The site on this target, a putative bacterial colanic acid biosynthesis acetyltransferase, posed an awkward chemical problem. It consisted mostly of loops, with aromatic and other hydrophobic side chains scattered among charges and backbone polar groups. A helical minibinder of 72 residues had to cover the greasy surface without stranding polar groups away from water.

Target sequence: MRLFGAKVGQGVYVAPSARIWYPGNLVLEDFAAIADHADIYCMAQITIGKYAVISKRAHICTGTHDIDGEFFQLMTSPIVIGDYAWITADAFVGPGVIVGEGAVLGTHGVTVKNLKPWTVYAGNPAREIKPRQPFYRSDVPMRGWREPAERSAAAR

Starting binder: SSGSDEEAEESFLAAIMALAYVESNDFTYEEIEEFIQELRELAKEAPQHAKQYEDMIEVLQKRQREWLERNQ

In silico complex, binder last:
């Protein structure tokens, strides 16, 4: 019952080794995927949009402590991972972040700020690198979808 | 994981992106059928993802059926 209480869409994949904390706060839309050893810390709601990918060992964390609070109390804030977004291997997304539709957070990237749609970010703290081409171009042929990484940066 | 598990995961993640692309654009009935056949082969090669590949195929077949209804 690792996902007990979660809302889970069609075709969702969650790797057996992924760790899901408090799945009652988790929403996984159609064809979302969570890869090996990802850590999903749902002290507040996490929504992972359709076709979004959380790669190996990525950490999606809704909680932090208020270091200025009288009791150093746990503070939580919901996270939204937009449709088509790609949180790549070993990346970190902090409390209250909205990852825009189609945004990419590069390997080992760390963000505690929102990411713009269809934009590639990298580093710690994450910085905008380049735009990502949206999927809405009707003149792009289907051929080559199985070709290596160059044609699908998000496959990483 | 082993190299074959890594390759299967890479193919599976690429398939998610390909499905998103197909669902966001106009493709012919025949092009979708070709994609379905590729997904069927991947499902045979990677039992750990077979359920997800089957769900992808269902979405594509539903689109094909809707196209047929509109073009009668």

All structures and outcomes here were computed by structure prediction, and none was measured. Each round made substitutions in the incumbent, the best binder up to that point.

At the start, binder helix 1 ran across the target's Tyr13, Tyr51, Trp86 and Phe135. Helix 2 lay against the target's Met142 and Trp145, and helix 3 against its Gly11 and Phe31.

## Round 1: Met17Glu/His49Phe

Predicted affinity for the Met17Glu/His49Phe variant stayed about the same, so the incumbent remained. Met17 in helix 1 had touched the target's Trp86 and Phe135, and glutamate kept only Phe135. At loop position 49, phenylalanine met the target's Tyr13 as histidine had. Binder Glu6 lost its salt bridge to the target's Lys56, while Glu9 reached the target's Ala35, so small gains and losses may have cancelled.

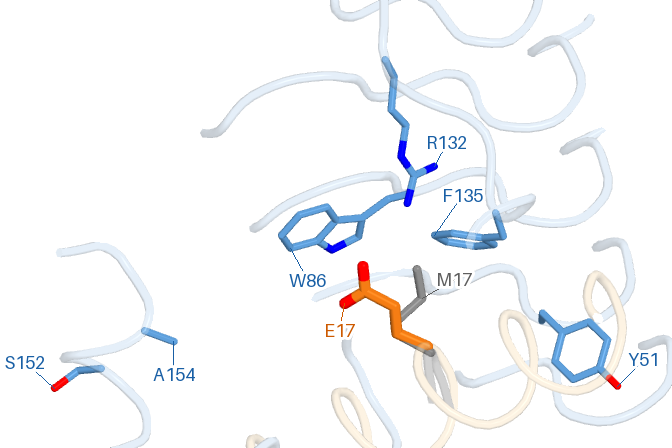
Met17Glu near the target's Trp86 and Phe135, with the old side chain gray, the new one orange and target residues blue. Each close-up shows one of several predicted models, with close polar atoms joined by dashes; the text counts only contacts that most of the models share.

## Round 2: Phe27Leu/Gln48Tyr

The computed verdict on Phe27Leu/Gln48Tyr was reduced binding. Both were loop residues: Phe27 had rested on the target's Met142, and Gln48 had only grazed its Tyr13. The variant could not be placed reliably, leaving no new contacts to read and no way to apportion the loss.

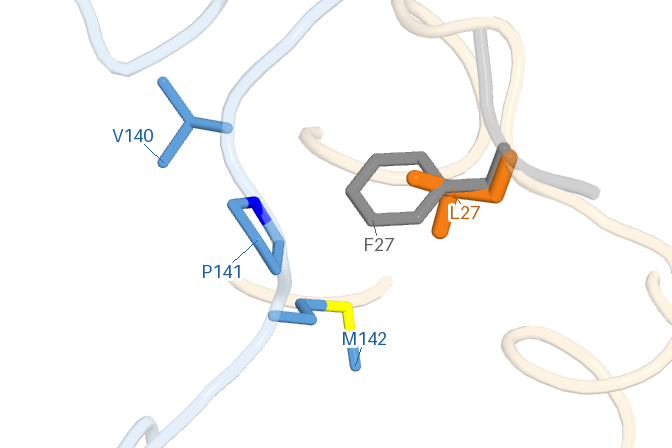
Phe27Leu beside the target's Val140, Pro141 and Met142.

## Round 3: Glu6Phe/Phe27Asn

Given Glu6Phe/Phe27Asn, the binder was predicted to bind less well. Phenylalanine could not replace Glu6's salt bridge from helix 1 to the target's Lys56, and asparagine offered the target's Met142 a polar amide instead of a ring. Either might have mattered, but the modelled complex was too uncertain to say.

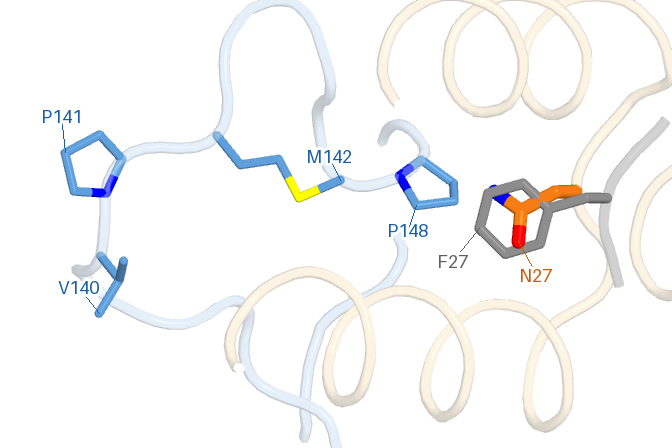
Phe27Asn near the target's Pro141 and Met142.

## Round 4: Phe35Ala/Glu45Asp

Introducing Phe35Ala/Glu45Asp lowered predicted binding. In helix 2, Phe35 had spanned the target's Met142 and Trp145, whereas Glu45 had just brushed its Arg146. No dependable arrangement emerged. Losing a ring that covered hydrophobic surface seemed the likelier cause, though it was not tested alone.

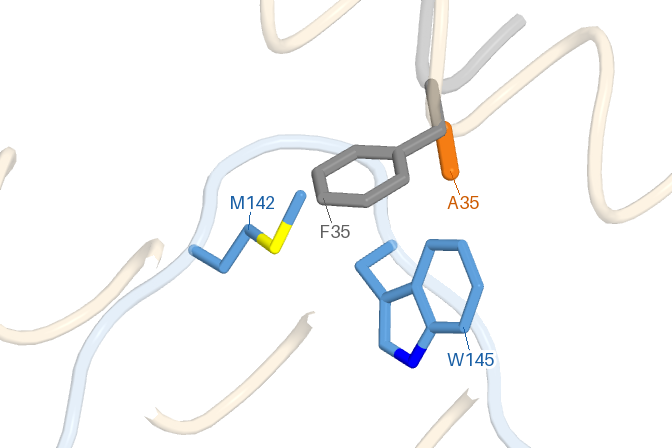
Phe35Ala with the target's Met142 and Trp145.

## Round 5: Val22Met/Phe27Leu/Glu38Val

The predicted change in binding for Val22Met/Phe27Leu/Glu38Val was negligible, and the incumbent stood. Positions 22 and 27 both left the target's Met142. Valine at 38, in helix 2, gave up the glutamate's hydrogen bond and packing with the target's Trp145 and merely skimmed Pro141.

The binder shifted, and its Tyr21 lost a hydrogen bond to the target's Val140 backbone but reached Arg137. Binder Glu23 gained a salt bridge to the target's Lys50 and packing on Tyr51, which perhaps compensated. Phe27Leu, also present in round 2, was thus tolerable in some company.

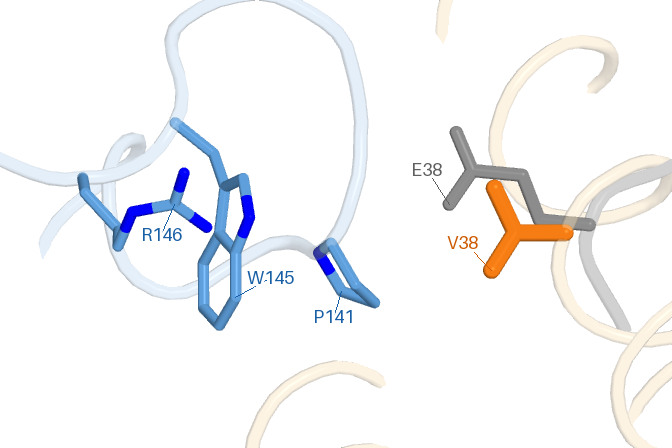
Glu38Val near the target's Pro141, Trp145 and Arg146.

## Round 6: Leu13Gln/Leu39Ile

The modelled outcome of Leu13Gln/Leu39Ile was a large loss of binding. Leu13 in helix 1 had nestled against the target's Val53 and Trp86, while Leu39 in helix 2 had hardly reached its Trp145. The variant found no convincing position. Burying an amide on that greasy patch would cost hydration, making Leu13Gln the stronger suspect.

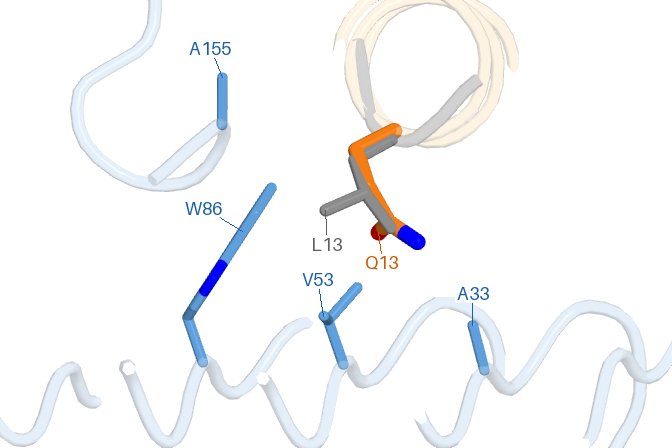
Leu13Gln near the target's Val53 and Trp86, with the variant superposed on the earlier design's pose.

## Round 7: Glu9Val/Tyr21Phe/Glu58Arg

Predicted affinity for Glu9Val/Tyr21Phe/Glu58Arg fell sharply. In helix 1, Glu9 had paired with the target's Lys56, despite lying near its like-charged Asp36. Tyr21 had lain against the target's Phe135, Val140 and Met142 and hydrogen-bonded to the Val140 backbone. Glu58 in helix 3 was peripheral. No trustworthy complex resulted, but removing the carboxylate at 9 and the hydroxyl at 21 plausibly cost polar anchors.

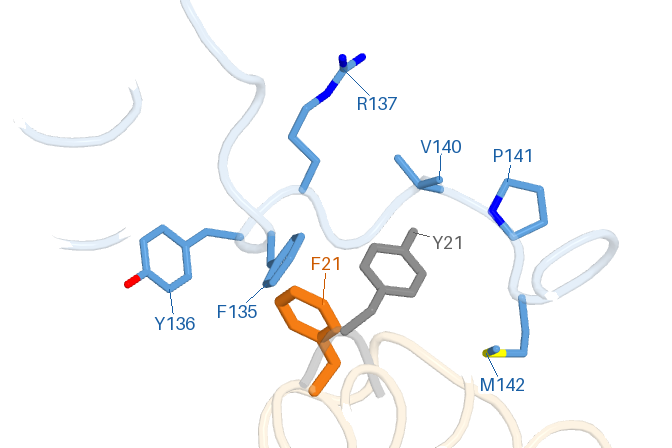
Tyr21Phe near the target's Phe135, Val140 and Met142, superposed on the earlier design's pose.

## Round 8: Gln48Tyr/Met56Asp

For Gln48Tyr/Met56Asp, the computed verdict was greatly reduced binding, with the binder's position unresolved. Met56 in helix 3 had covered the target's Phe31, and a short, charged aspartate is a poor partner for a benzene ring. However, Gln48Tyr, at the edge of the target's Tyr13, had also appeared in the round 2 loss and could have contributed.

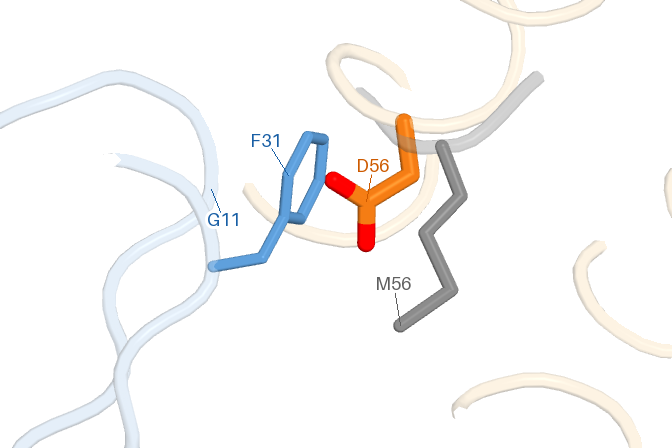
Met56Asp near the target's Gly11 and Phe31, overlaid on the earlier design's pose.

## Round 9: Ala18Gln/Ala20Asn

With Ala18Gln/Ala20Asn, the binder was expected to bind far worse. Both alanines lay in helix 1, Ala18 against the target's Trp145 and Ala20 among its Tyr51, Tyr84 and Phe135. The prediction settled on no clear placement. Position 20 looked the more enclosed, so an amide there may have been both crowded and short of hydrogen-bond partners.

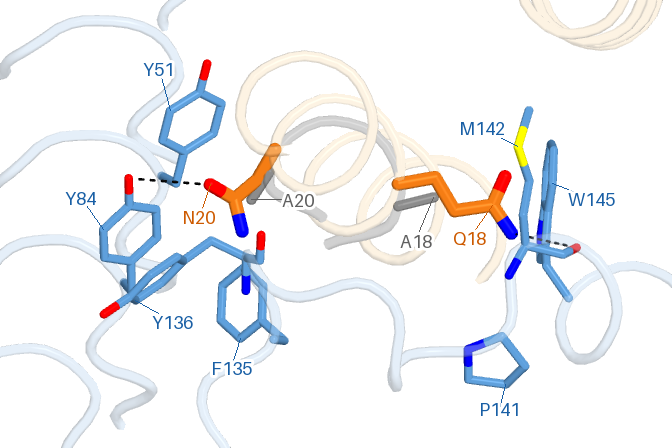
Ala20Asn and Ala18Gln with the target's Tyr51, Tyr84, Phe135 and Trp145.

## Round 10: Ala15Gly/Val59Ile

Introducing Ala15Gly/Val59Ile lowered predicted binding steeply. Binder Ala15 had touched the target's Trp145, and Val59 in helix 3 its Phe31. Glycine removes a methyl group and tends to loosen a helix, while isoleucine adds bulk. With no reliable model of the complex, the size of the loss went unexplained.

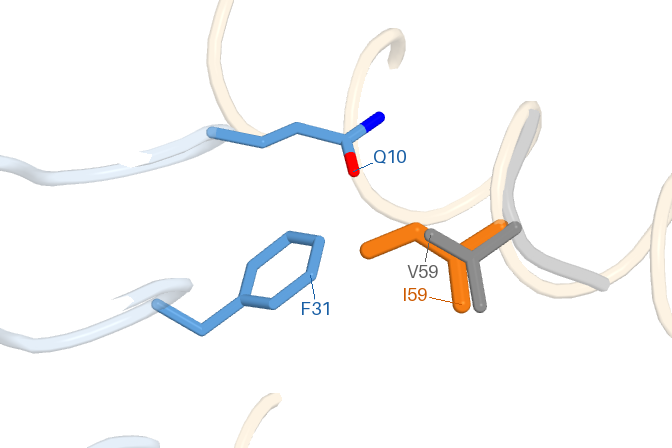
Val59Ile beside the target's Gln10 and Phe31, superposed on the earlier design's pose.

## Round 11: Glu6Val/Gln52Phe

The predicted change for Glu6Val/Gln52Phe was a large decrease in binding, and the docking became uncertain. Gln52 in helix 3 had fitted against the target's Gly11 and Tyr13 and hydrogen-bonded to its Val12 backbone, a bond that a phenyl ring cannot make. Glu6Val also removed a partner of the target's Lys56, although that bridge had lapsed in round 1 with little net effect.

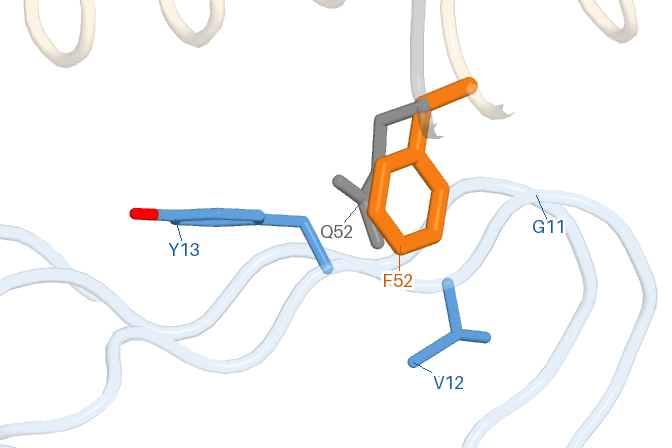
Gln52Phe beside the target's Gly11, Val12 and Tyr13.

## Round 12: Ala20Trp/Tyr21Met/Val22Leu

The computed outcome of Ala20Trp/Tyr21Met/Val22Leu was a severe loss of binding. This stretch of helix 1 had contacted the target's Tyr51, Tyr84, Phe135, Val140 and Met142, and the variant had no well-defined fit. Tryptophan probably overfilled the alanine's space, but methionine also lacked Tyr21's ring and hydroxyl, and leucine enlarged the side chain facing the target's Met142.

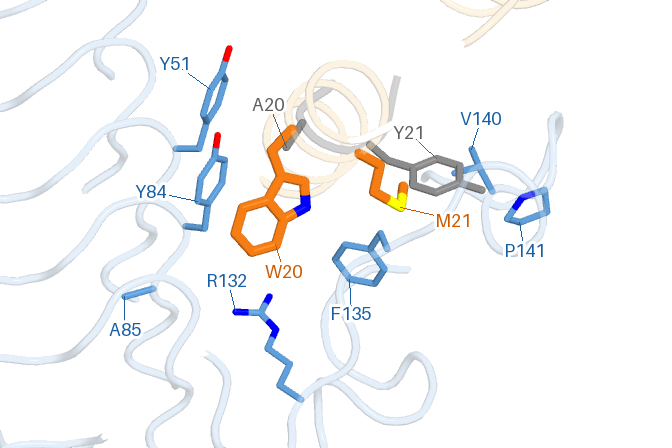
Ala20Trp and Tyr21Met among the target's Tyr51, Tyr84, Phe135 and Val140.

## Round 13: Met17Phe/Glu38Asp

Predicted affinity for Met17Phe/Glu38Asp rose, and this variant became the incumbent. Phe17 kept the methionine's contact with the target's Trp86 and exchanged Phe135 for Val53, setting a rigid ring on a hydrophobic patch. Asp38 retained the hydrogen bond and packing with the target's Trp145 and added packing and a salt bridge with Arg146. Both changes made chemical sense, and their contributions could not be separated.

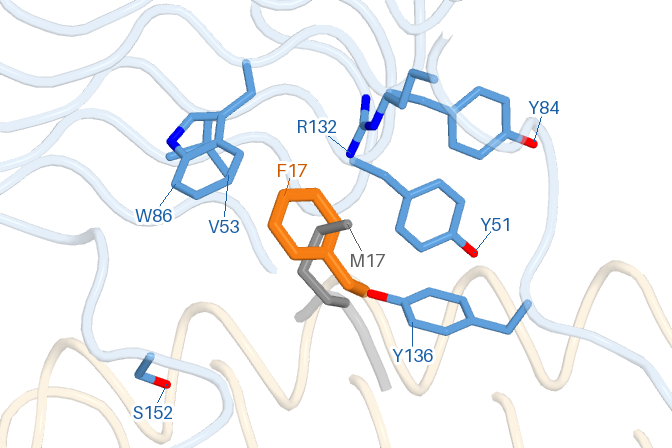
Met17Phe near the target's Tyr51, Val53 and Trp86.

## Round 14: Ile16Leu/Glu23Leu

The modelled verdict on Ile16Leu/Glu23Leu was much weaker binding than the new incumbent's. In helix 1, Ile16 had sat against the target's Tyr51 and Val53, while Glu23 had scarcely touched Tyr51. No credible placement was found. Leucine matches isoleucine in size but branches differently, which could matter in a close fit.

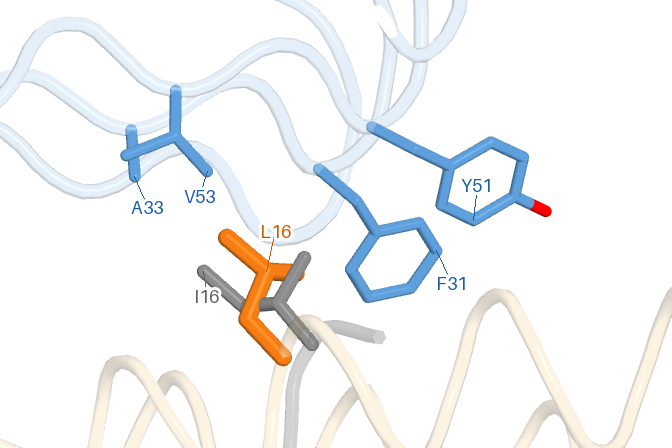
Ile16Leu among the target's Phe31, Ala33, Tyr51 and Val53.

## Round 15: Glu6Ser/Leu13Asn

Given Glu6Ser/Leu13Asn, the binder was predicted to bind much less well, and its orientation was left in doubt. Glu6 had no persistent target contact in this incumbent, whereas Leu13 still lay on the target's Val53. As in round 6, an amide at position 13 accompanied a large loss, suggesting that this spot needed a hydrophobic side chain.

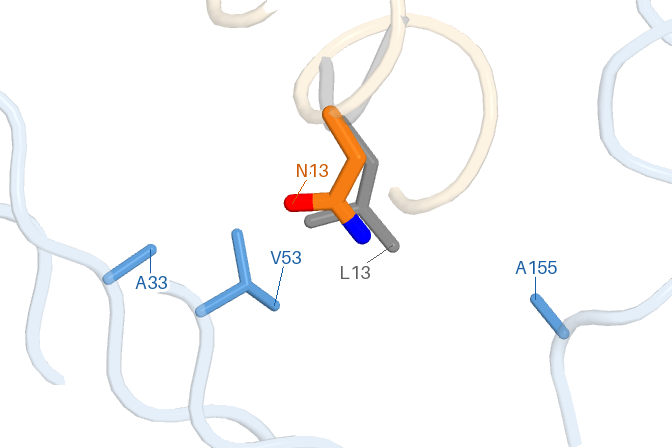
Leu13Asn near the target's Ala33 and Val53, overlaid on the earlier design's pose.

## Round 16: Glu23Ser/Asp55Ser

Introducing Glu23Ser/Asp55Ser cut predicted binding heavily. Ser23 gained a hydrogen bond to the target's Tyr51. In helix 3, however, Asp55 had contacted the target's Gln10, Gly11 and Phe31 and hydrogen-bonded to the Gly11 backbone, and serine kept only Phe31. Binder Asp38 also let go of the target's Arg146. These losses apparently outweighed both the new bond and the relief of binder Glu9's close approach to the target's Asp36.

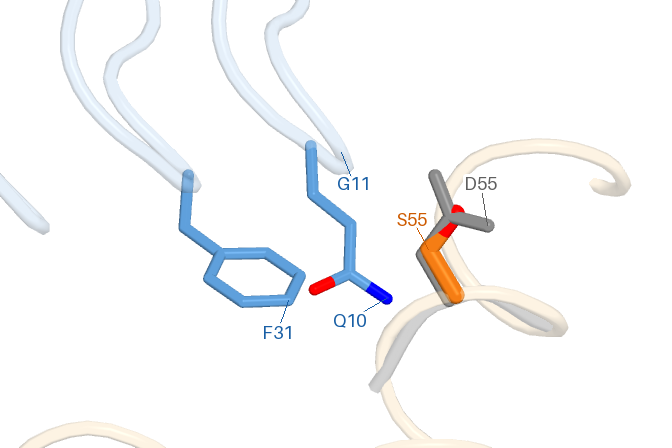
Asp55Ser with the target's Gln10, Gly11 and Phe31.

## Round 17: Phe12Leu/Ala18Gln/Glu23Leu

The predicted change for Phe12Leu/Ala18Gln/Glu23Leu was an increase in binding, and the variant took over as incumbent. Leu12 stayed on the target's Tyr13, and Gln18 on its Trp145. Leu23 packed against the target's Tyr51, plausibly suiting the ring better than the glancing glutamate had. Binder Glu9 gained contacts with the target's Tyr13 and Ala35 and a hydrogen bond to the Asp36 backbone. Meanwhile, Asp38 lost its salt bridge, and Tyr21 left the target's Met142.

No single substitution could claim the gain. Still, Ala18Gln and Glu23Leu were tolerated here, pointing to Ala20Asn and Ile16Leu as the probable liabilities in rounds 9 and 14.

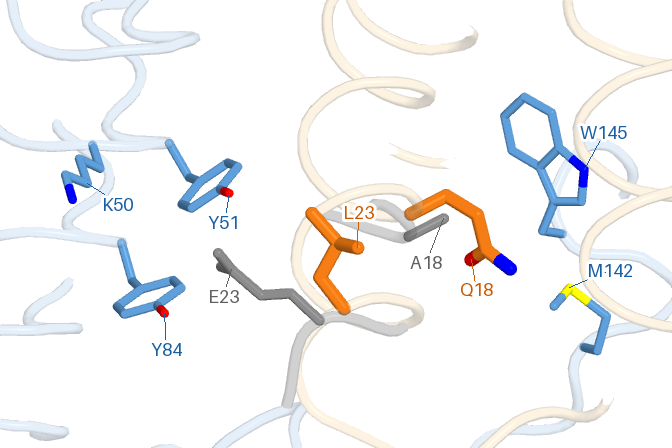
Ala18Gln and Glu23Leu with the target's Tyr51, Met142 and Trp145.

## Round 18: Ala20Met/Asp26Asn/His49Asn

The computed outcome of Ala20Met/Asp26Asn/His49Asn was a large loss of binding, without an interpretable complex. In the loops, Asp26 had made no lasting contact and His49 had touched the target's Tyr13. Ala20 had still been tucked among the target's Tyr51, Tyr84 and Phe135. Asparagine, tryptophan and methionine there had now all accompanied steep losses, suggesting a limit on size whatever the polarity.

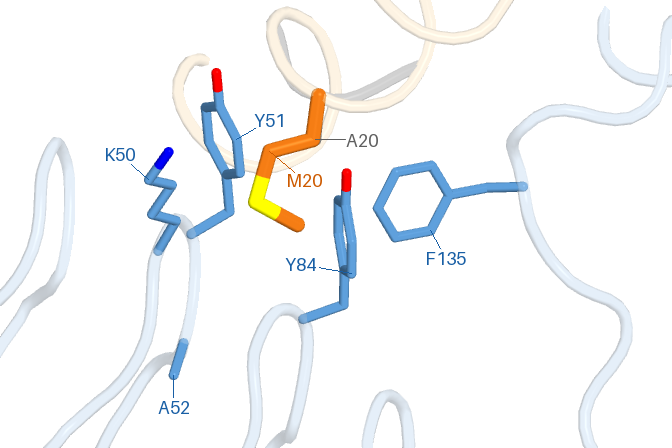
Ala20Met among the target's Tyr51, Tyr84 and Phe135, superposed on the earlier design's pose.

## Round 19: Ser24Trp/Phe35Asn

Predicted affinity for Ser24Trp/Phe35Asn went down. At the end of helix 1, Trp24 traded the serine's contact with the target's Tyr136 for Tyr84, Trp118, Pro134 and Phe135. Asn35 lost the ring's packing on the target's Met142 and Trp145, only brushing Trp145 and Arg146.

The binder shifted and gained a salt bridge from its Glu10 to the target's Lys56. However, Asn25 lost its hydrogen bond to the target's Phe135 backbone, and Phe27 left the target's Met142. The new contacts seemingly did not repay those disrupted.

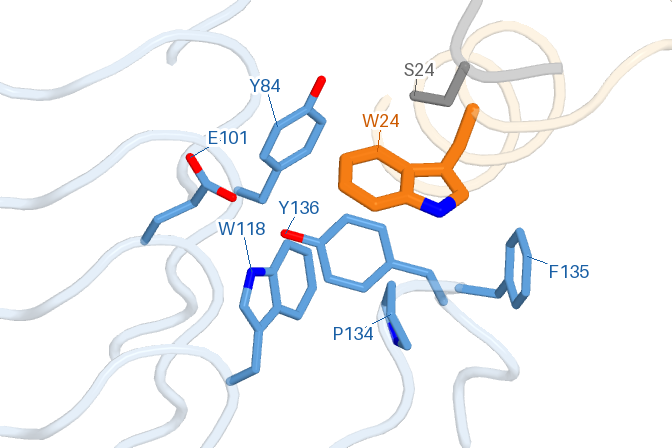
Ser24Trp near the target's Tyr84, Trp118, Pro134, Phe135 and Tyr136.

## The final design

The best design was the round 17 variant, carrying Phe12Leu/Met17Phe/Ala18Gln/Glu23Leu/Glu38Asp. It was predicted to bind far better than the starting binder, with a confidently modelled interface.

Final binder: SSGSDEEAEESLLAAIFQLAYVLSNDFTYEEIEEFIQDLRELAKEAPQHAKQYEDMIEVLQKRQREWLERNQ

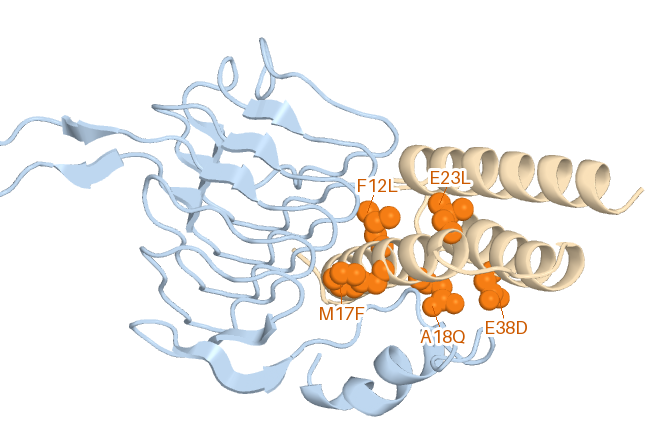
The final complex, with the target pale blue, the binder pale orange and side chains differing from the start shown as orange spheres.

## What this target wanted

Substitutions always came in groups, so preferences at single positions remained inferences. The predictions favored a hydrophobic face on helix 1: Leu13 and Phe17 on the target's Val53, with Phe17 also on Trp86, and Ile16, Leu19 and Leu23 on its Tyr51. They favored a small alanine at 20, among the target's aromatic rings. Binder Phe35 covered the target's Met142 and Trp145, while Met56 and Val59 covered its Phe31.

Around this core, the favored design used polar side chains to engage the target's loop backbone: Glu9 to Asp36, Tyr21 to Val140, Asn25 to Phe135, Gln52 to Val12 and Asp55 to Gly11. Binder Asp38 hydrogen-bonded to the target's Trp145, and Glu41 and Glu45 paired with its Arg146.

The predictions argued against enlarging binder position 20, putting polar residues at 13 or 56, removing the ring at 35, or stripping the hydrogen-bonding groups from 21, 52 and 55. Even conservative changes at 15, 16 and 59 accompanied large predicted losses. Positions 12, 17, 18, 23 and 38 offered room for change, in combinations that kept the core packing and backbone hydrogen bonds in place.